# An antibody Fv against a putative pterin-4-alpha-carbinolamine dehydratase

The target was a putative pterin-4-alpha-carbinolamine dehydratase from Actinomycetota, possibly one domain of the full protein.

Target sequence: MAVLSNDQVDAALPNLPGWERAAGALRRSVKFPTFLDGIDAVRRVAEFAEEKDHHPDIDIRWRTVTFALVTHAAGGITEKDVQMAEEINRILSD

Its site was a largely helical surface, approached by the heavy and light variable domains of an antibody.

Starting Fv: VH: EVQLVESGGGLVKPGGSLKLSCAASGFTLSSHPMSWVRQTPEKRLELVAHINQDGDKKYYPDTVKGRFTISRDNAKNTLYLQMSSLKSEDTAMYYCTRGLRTTNLMVYWGQGTTLTVSS VL: DIVMTQSHKFMSTSVGDRVSITCKASQDLIGLLAWYQQRPGQSPKLLIYSAMSRDTGVPDRFTGSGSGTDFTFTISSVQAEDLAVYYCQQTLLFPRTFGGGTKLEIK

This is the structural model for those sequences.
């Protein structure tokens, strides 16, 4: 699994609304209307992450959930992280 | 239920102009990215216009840039494609498509309206 | 612009067969590839996004695979209703270009 260059990651960002490259990872923060809405979103993301065996770091602060994606085994951002970011966006669009 | 209904297609001479409409229902049009995609008689698909969710960025491939303009009327919940300087190669079925709020994937498609550019 | 190539314009198969349709990109797509189905007389329908993720309601027999520049769409057991043209689309860079399509004919 190849680590993406910063230029490759930056090329993908326009197709990943809400995501940014930060601290060597892809990161998105979302504020939900209620705490339970955020928990439901995390549950749905977790189900997909288990299916694909690729997991974001998830930080929950009341109604704000932050997702961070990096492929630790590769030492950087890979296309798995980009694909997971698109899926998270699709889940959050529901 | 999300629905997209295109209209305004017809027969136009080369050099002519035509405005296509896409009436949206079941959602607020200004909350989603929208596109026009055409399908040629040879069944090739080509994205010809895109407007982002906020409406402040519009994109066109070089094949139509300067001739086509995408716009929307939020009060009428309607998307438009203004076409000018039409060429025979613009002959196609024109589809209106909608993405999800946070993605540009073309999840919803209308049934299309046909433009024929012929002498 | 990114050129998307589907090398087979036509493929013939039978109900119950496994069929695979290929798509090649002129540059690395970073996994941002979609597949669409267009049945006769209908508009295109999204089946697969992010190279391998099925859209809501898409049957399990439809799968996507591949990475980099080489992508494959597979129907594990073809059904009569799968008669359609299948298009790949890169979703990395504007304009988000389509492949030329592969028409699947059912014997």
């Amino acid at each position: 699994m190849a680590v993406l260059s910063n230029d490759q990651v930056d090329a993908a960002l326009p197709n990943l609304p809400g995501w940014e490259r930060a601290a060597g990872a892809l990161r998105r923060s979302v504020k939900f209307p209620t705490f339970l809405d955020g928990i439901d979103a995390v549950r749905r993301v977790a189900e997909f992450a288990e299916e694909k065996d690729h997991h974001p770091d998830i930080d929950i602060r009341w109604r704000t959930v932050t997702f961070a994606l990096v492929t630790h085994a590769a030492g950087g951002i890979t296309e798995k992280d980009v694909q997971m970011a698109e899926e998270i966006n699709r889940i959050l669009s529901d | 239920e999300v629905q997209l209904v295109e209209s305004g297609g017809g027969l136009v001479k080369p050099g002519g102009s035509l405005k296509l409409s896409c009436a949206a229902s079941g959602f607020t049009l200004s909350s989603h990215p929208m596109s026009w995609v055409r399908q040629t008689p040879e069944k090739r698909l080509e994205l010809v216009a895109h407007i982002n969710q906020d409406g402040d960025k519009k994109y066109y491939p070089d094949t139509v840039k300067g001739r086509f303009t995408i716009s929307r009327d939020n009060a009428k919940n309607t998307l438009y494609l203004q076409m000018s300087s039409l060429k025979s190669e613009d002959t196609a079925m024109y589809y209106c498509t909608r993405g999800l709020r946070t993605t540009n994937l073309m999840v919803y498609w209308g049934q299309g309206t046909t433009l024929t550019v012929s002498s | 612009d990114i050129v998307m190539t589907q090398s087979h314009k036509f493929m013939s198969t039978s109900v119950g067969d496994r069929v695979s349709i290929t798509c090649k990109a002129s540059q690395d797509l970073i996994g941002l590839l979609a597949w669409y189905q267009q049945r006769p007389g209908q508009s295109p329908k999204l089946l697969i996004y992010s190279a391998m993720s099925r859209d809501t309601g898409v049957p399990d027999r439809f799968t996507g695979s591949g990475s980099g520049t080489d992508f494959t769409f597979t129907i594990s057991s073809v059904q009569a209703e799968d008669l359609a043209v299948y298009y790949c689309q890169q979703t990395l860079l504007f304009p988000r270009t389509f492949g030329g399509g592969t028409k699947l004919e059912i014997k």

One side of the site ran from target Leu4 through Ala12 and Asn15 to Pro17. The other ran along a highly charged helix from Glu79 to Ser93. Here, antibody residues are marked heavy or light, and unmarked residues belong to the target. Numbering is sequential along each chain and follows no antibody scheme.

All structures and binding effects were computed, and none was measured. Each mutant was compared with its parent, the best design up to that point.

## Heavy T102Y

Heavy T102Y was predicted to bind far more tightly than the starting Fv. In CDR-H3, threonine had hydrogen-bonded to Asn89 and Ser93 through both backbone and side chain. Tyrosine gave up the side-chain bonds, kept the backbone ones, and extended the packing from Asn89 to Arg28 and Leu92. The surface covered by its ring probably outweighed the lost bonds. This mutant became the parent.

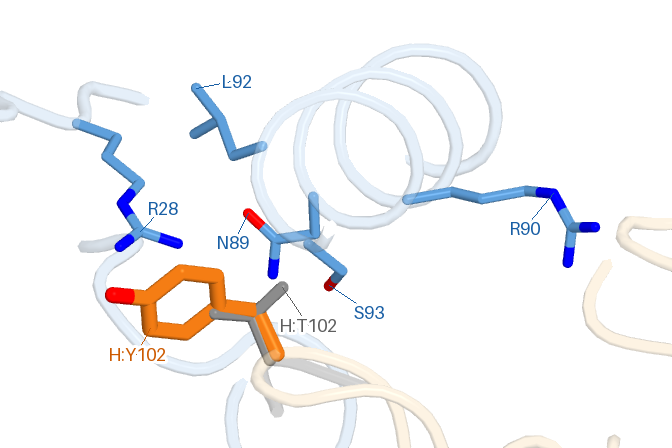
Heavy T102Y is shown near Arg28, Asn89, Leu92 and Ser93, with the old side chain gray, the new one orange and target residues blue. Throughout, dashed lines are the polar contacts of just the one model drawn; the text counts only contacts that most of the models share.

## Light S50Y

Light S50Y was expected to reduce affinity sharply. The CDR-L2 serine had rested against Gln83, bonding to it through the backbone and to Glu86 through its hydroxyl. The mutant could not be placed reliably on the target, perhaps because this close approach to the helix left no room for a ring.

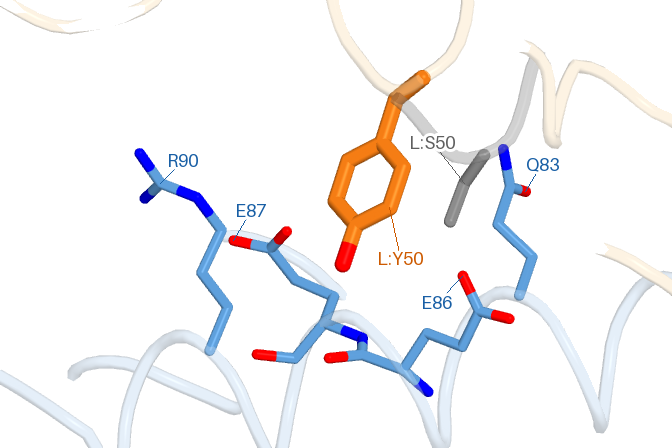
Light S50Y is shown with Gln83, Glu86, Glu87 and Arg90.

## Heavy R101G and L105V

Together, heavy R101G and L105V were predicted to impair binding severely. The arginine had lain against Ser93, while the leucine only grazed Glu86 and Arg90. No dependable complex emerged, and these modest contacts hardly explained the loss. Glycine may have loosened CDR-H3 beside heavy Tyr102.

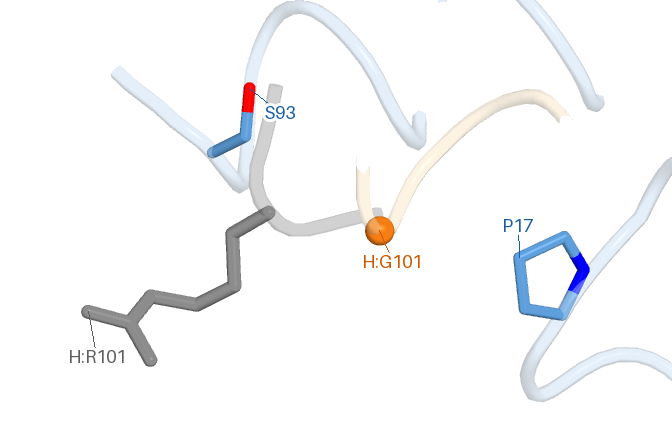
Heavy R101G is shown with Pro17 and Ser93.

## Heavy T103G and light Y49E

The mutant with heavy T103G and light Y49E was expected to be a much weaker binder. The threonine had packed against Asn89 and Arg90, and the framework tyrosine had both covered and hydrogen-bonded to Glu87 and Arg90. The new arrangement was uncertain, but both mutations removed packing surface, and glutamate could have repelled Glu87.

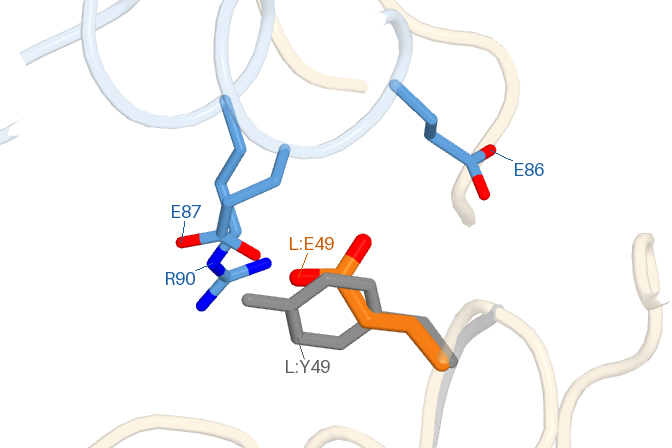
Light Y49E is laid onto the parent's pose beside Glu86, Glu87 and Arg90.

## Light G31H and D55V

Light G31H with D55V was predicted to bind far more weakly. The glycine backbone had hydrogen-bonded to Gln83, and the aspartate had formed a salt bridge with Arg90. With no trustworthy model of the mutant complex, crowding by histidine and loss of the charge pair both remained possible causes.

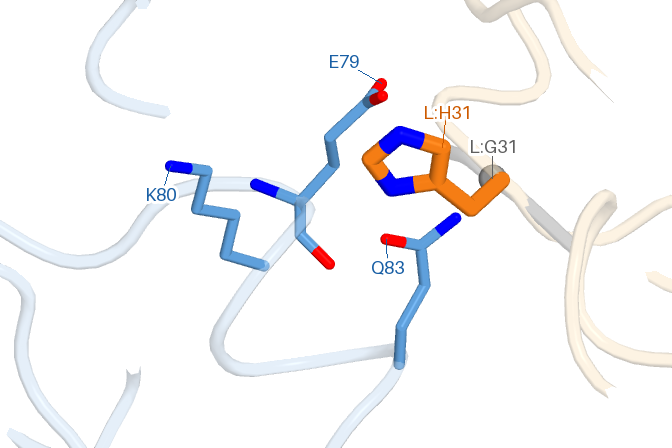
Light G31H is overlaid on the parent's pose near Glu79, Lys80 and Gln83.

## Light D28R and T91L

Light D28R and T91L were expected to reduce affinity. Arginine replaced a like-charge approach to Glu79 with a salt bridge, and leucine preserved the backbone bond to Asn15. However, light Ile30 lost its contact with Gln8, and light Gly31 its bond to Gln83. A shift in CDR-L1, caused by either mutation, may have cost more than the new charge pair supplied.

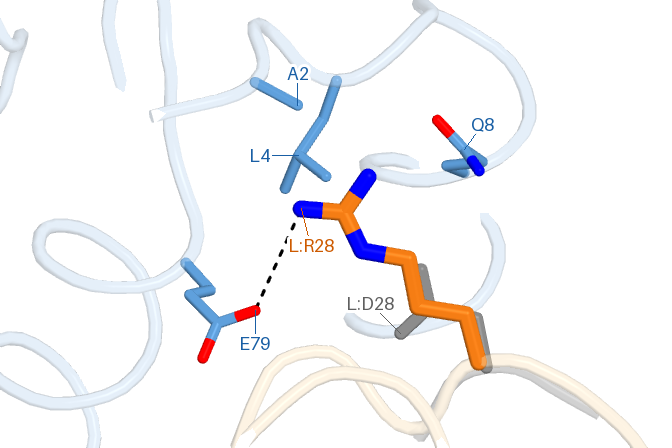
Light D28R is shown with Leu4, Gln8 and Glu79.

## Light L32Y

On its own, light L32Y was predicted to impair binding greatly. Leucine had made a hydrophobic contact with Val82, whereas the tyrosine mutant found no convincing position on the target. The longer, rigid side chain probably fitted poorly between the two sides of the site.

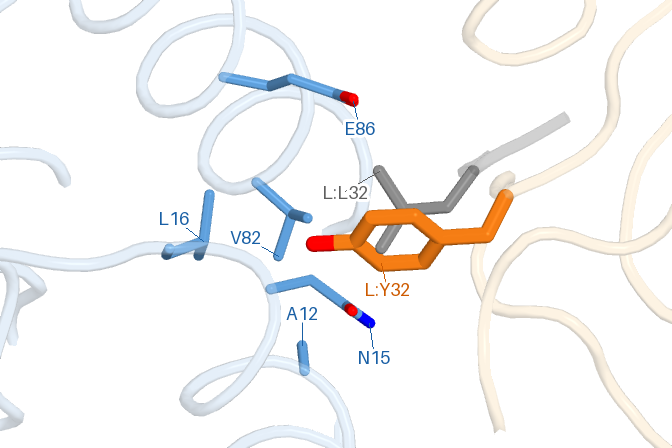
Light L32Y is shown with Ala12, Asn15, Val82 and Glu86.

## Heavy P33F and light F94P

Heavy P33F with light F94P was expected to enhance affinity. In CDR-H1, proline had made no lasting contact, but phenylalanine reached Pro17, whose ring is a good partner for an aromatic face. Light position 94 had no steady contact before or after, although light Leu32 gained packing against Asn15 and light Leu92 against Ala11. The new ring contact, a reshaped CDR-L3 or both could have contributed. Both mutations were carried forward.

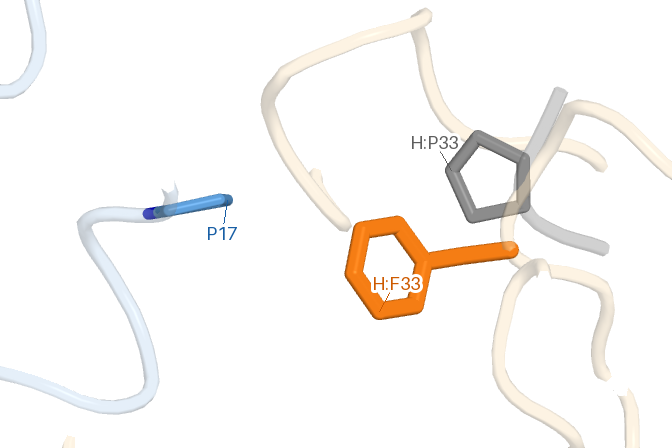
Heavy P33F is shown with Pro17.

## Heavy R101N, light I30N and light T91Q

Combining heavy R101N with light I30N and T91Q was expected to give a far weaker binder. In the parent, the arginine had touched Ser93, the threonine backbone had bonded to Asn15, and the isoleucine had nestled among Leu4, Gln8, Glu79 and Val82. The mutant's placement was unresolved. Putting polar asparagine into that partly hydrophobic patch was one plausible cause.

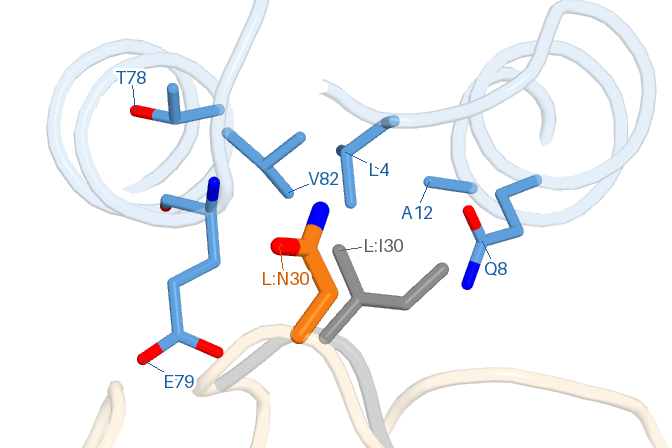
Light I30N is laid onto the parent's pose among Leu4, Gln8, Glu79 and Val82.

## Heavy N104L, light Y49K and light L92E

Heavy N104L with light Y49K and L92E was predicted to bind much more weakly. The asparagine had only brushed Asn15, but the tyrosine had engaged Glu87 and Arg90, and light Leu92 had covered Ala11 and Ala12. No reliable pose resulted. Lysine near Arg90 and glutamate against the alanines both seemed poor chemical matches.

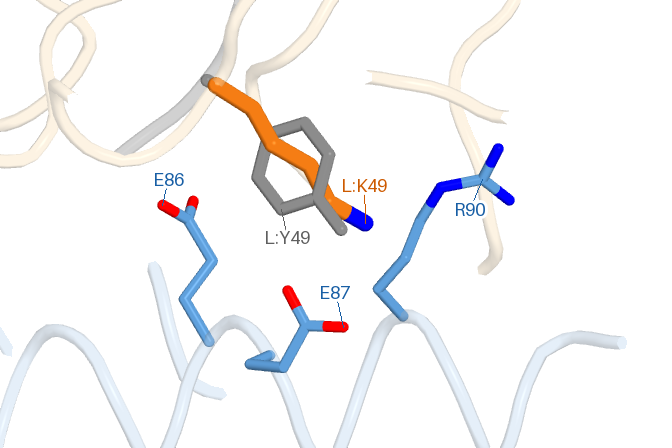
Light Y49K is overlaid on the parent's pose beside Glu86, Glu87 and Arg90.

## Heavy N104P, light I30V and light Y49F

Heavy N104P, light I30V and light Y49F were together predicted to improve binding. Proline settled against Asn15, and valine kept the contacts with Leu4, Glu79 and Val82 while losing Gln8. Phenylalanine lay against Glu86, Glu87 and Arg90 but could not hydrogen-bond to Glu87, which light Ser53 now did instead. Light Leu32 also reached Ala12, while heavy Thr103 left Asn89.

Closer packing at Asn15, with nonpolar character preserved at the light positions, may have explained the gain. The triple mutant became the parent.

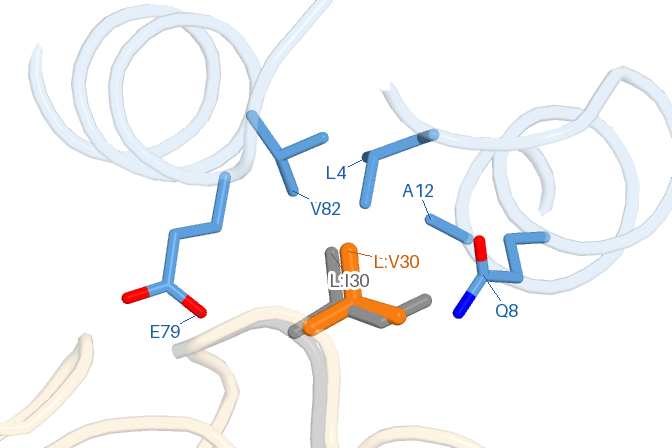
Light I30V is shown with Leu4, Gln8, Glu79 and Val82.

## Light L93T and P95L

Light L93T and P95L were expected to leave affinity essentially unchanged. Light Leu93 had scarcely reached Ala11, and neither light Pro95 nor the replacements made steady contact. Neighboring residues lost packing at Ala11 and Ala12, and light Thr91 lost its bond to Asn15, at no evident net cost. The parent was retained.

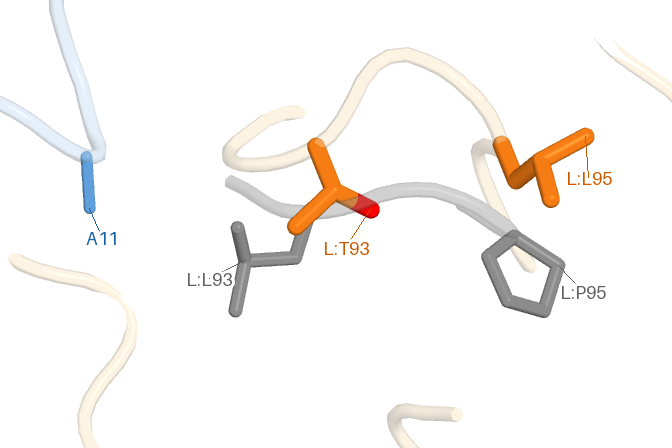
Light L93T and P95L are shown with Ala11.

## Heavy T103V

Heavy T103V was predicted to bind about as tightly as the parent. Valine packed against Asn89 and Arg90, where threonine's contacts with the target had been glancing. In exchange, heavy Leu105 left Glu86, light Ser53 lost its bond to Glu87, and light Asp55 lost its salt bridge to Arg90. Gains and losses apparently balanced, and the mutation was not kept.

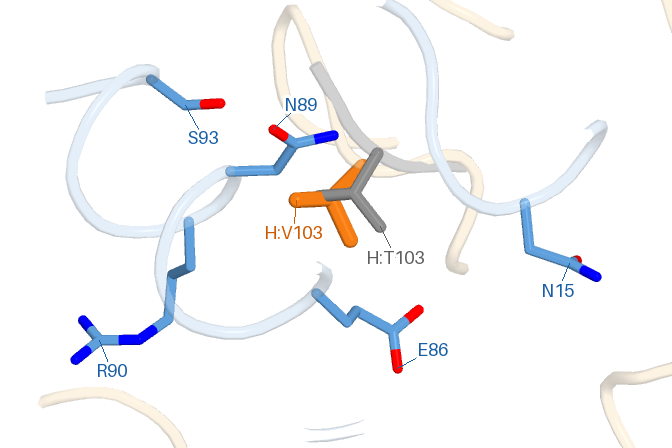
Heavy T103V is shown with Asn15, Glu86, Asn89 and Arg90.

## Heavy L100I, light T91I and light R96Q

Heavy L100I with light T91I and R96Q was expected to reduce affinity steeply. Heavy Ile100 held Arg90 but lost Ser93. Light Ile91 kept the backbone bond to Asn15, while glutamine failed to replace arginine's bond to that residue. Heavy Tyr102 took over Pro17 from heavy Phe33, losing Arg28 and its backbone bond to Asn89. The pattern suggested a displaced CDR-H3, though no single mutation could be blamed.

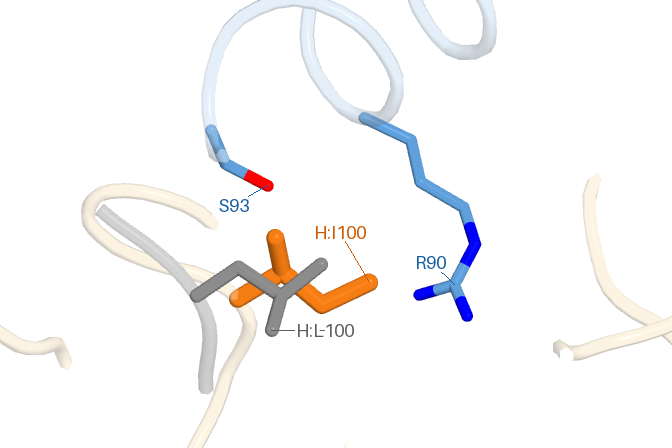
Heavy L100I is shown with Arg90 and Ser93.

## Light F49Y, L92Y and R96M

The mutant carrying light F49Y, L92Y and R96M was expected to be a stronger binder. Restored light Tyr49 hydrogen-bonded to Glu87 and Arg90. Light Tyr92 still covered Ala11 and Ala12, and exchanged a backbone bond to Asn15 for a side-chain bond to the backbone of Gln8. Methionine merely skimmed Asn15, so the arginine's bond was evidently dispensable here.

Elsewhere, heavy Gln53 and Tyr102 reached Pro17 and heavy Thr103 regained Asn89, while some packing at Arg28, Val82 and Ala12 was lost. The tyrosines may have helped by combining packing with hydrogen bonding. All three mutations passed into the parent.

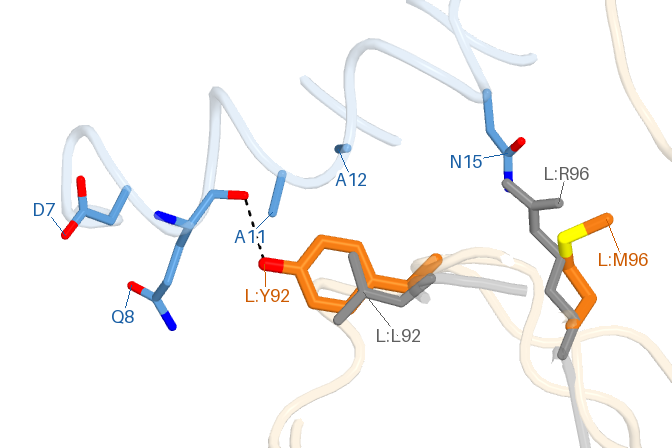
Light L92Y and R96M are shown with Gln8, Ala11, Ala12 and Asn15.

## Light V30R and Y49Q

Light V30R and Y49Q were predicted to impair binding severely. Valine had rested on Leu4 and Gln8, and tyrosine on Glu87 and Arg90. The mutant had no well-defined binding geometry. A long, charged side chain at the first position and the missing ring at the second were both plausible liabilities.

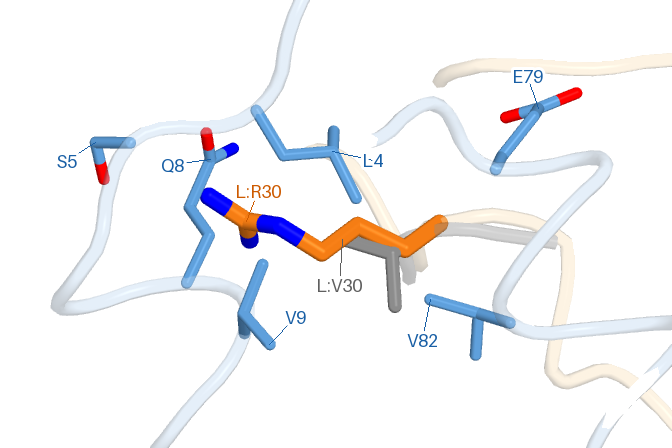
Light V30R is laid onto the parent's pose near Leu4, Gln8, Glu79 and Val82.

## Heavy F33W and Y102L

Heavy F33W with Y102L was predicted to bind far more weakly. Tryptophan left Pro17 and only grazed Pro14 and Asn15. Leucine kept the backbone bonds to Asn89 and Ser93 but no longer packed against Pro17 or Ser93. Heavy Gln53 also lost Pro17, heavy Leu100 lost Ser93 and light Leu32 lost Glu86. New hydrogen bonds to Leu92 and Asn15 apparently could not offset the lost packing.

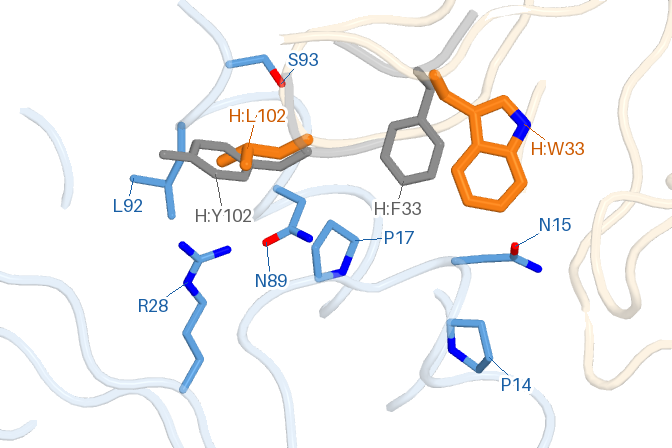
Heavy Y102L and F33W are shown with Pro14, Asn15, Pro17, Asn89, Leu92 and Ser93.

## The final design

The best design was the parent established by light F49Y, L92Y and R96M. Relative to the start, it carried heavy P33F, T102Y and N104P, and light I30V, L92Y, F94P and R96M. Its interface was modelled with confidence, and it was predicted to bind far more tightly than the starting Fv.

Final Fv: VH: EVQLVESGGGLVKPGGSLKLSCAASGFTLSSHFMSWVRQTPEKRLELVAHINQDGDKKYYPDTVKGRFTISRDNAKNTLYLQMSSLKSEDTAMYYCTRGLRYTPLMVYWGQGTTLTVSS VL: DIVMTQSHKFMSTSVGDRVSITCKASQDLVGLLAWYQQRPGQSPKLLIYSAMSRDTGVPDRFTGSGSGTDFTFTISSVQAEDLAVYYCQQTYLPPMTFGGGTKLEIK

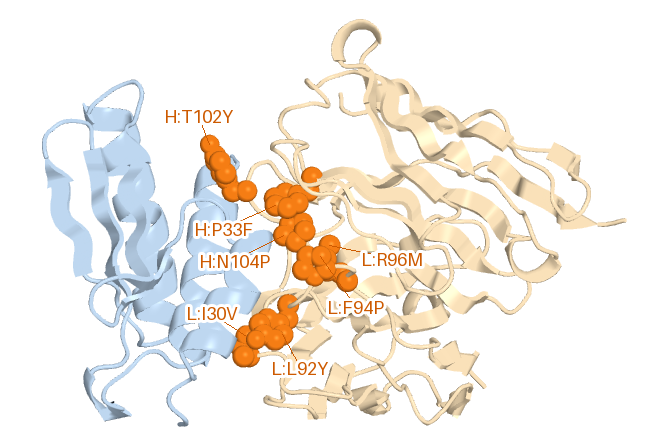
The final complex is shown with the target pale blue, the Fv pale orange and side chains that differ from the start as orange spheres.

## What this target wanted from a binder

The predictions most clearly favored tyrosine at heavy 102, packed against Asn89 and Leu92 with its backbone bonded to Asn89 and Ser93. With support only from combined mutations, they also favored heavy Phe33 on Pro17, heavy Pro104 on Asn15 and light Tyr92 over Ala11 and Ala12. The better designs held an aromatic ring at light 49 against Glu87 and Arg90, and valine or isoleucine at light 30 beside Leu4. They also retained heavy Leu100 and light Gly31, Leu32 and Ser50 along the charged helix.

The predictions disfavored tyrosine at light 32 or 50, and every combination that put glycine into CDR-H3 or a charged or amide side chain at light 30 or 49. Despite the site's many charges, a new salt bridge did not ensure a predicted gain. Well-fitted packing that preserved the backbone bonds to the helix appeared to be the better guide.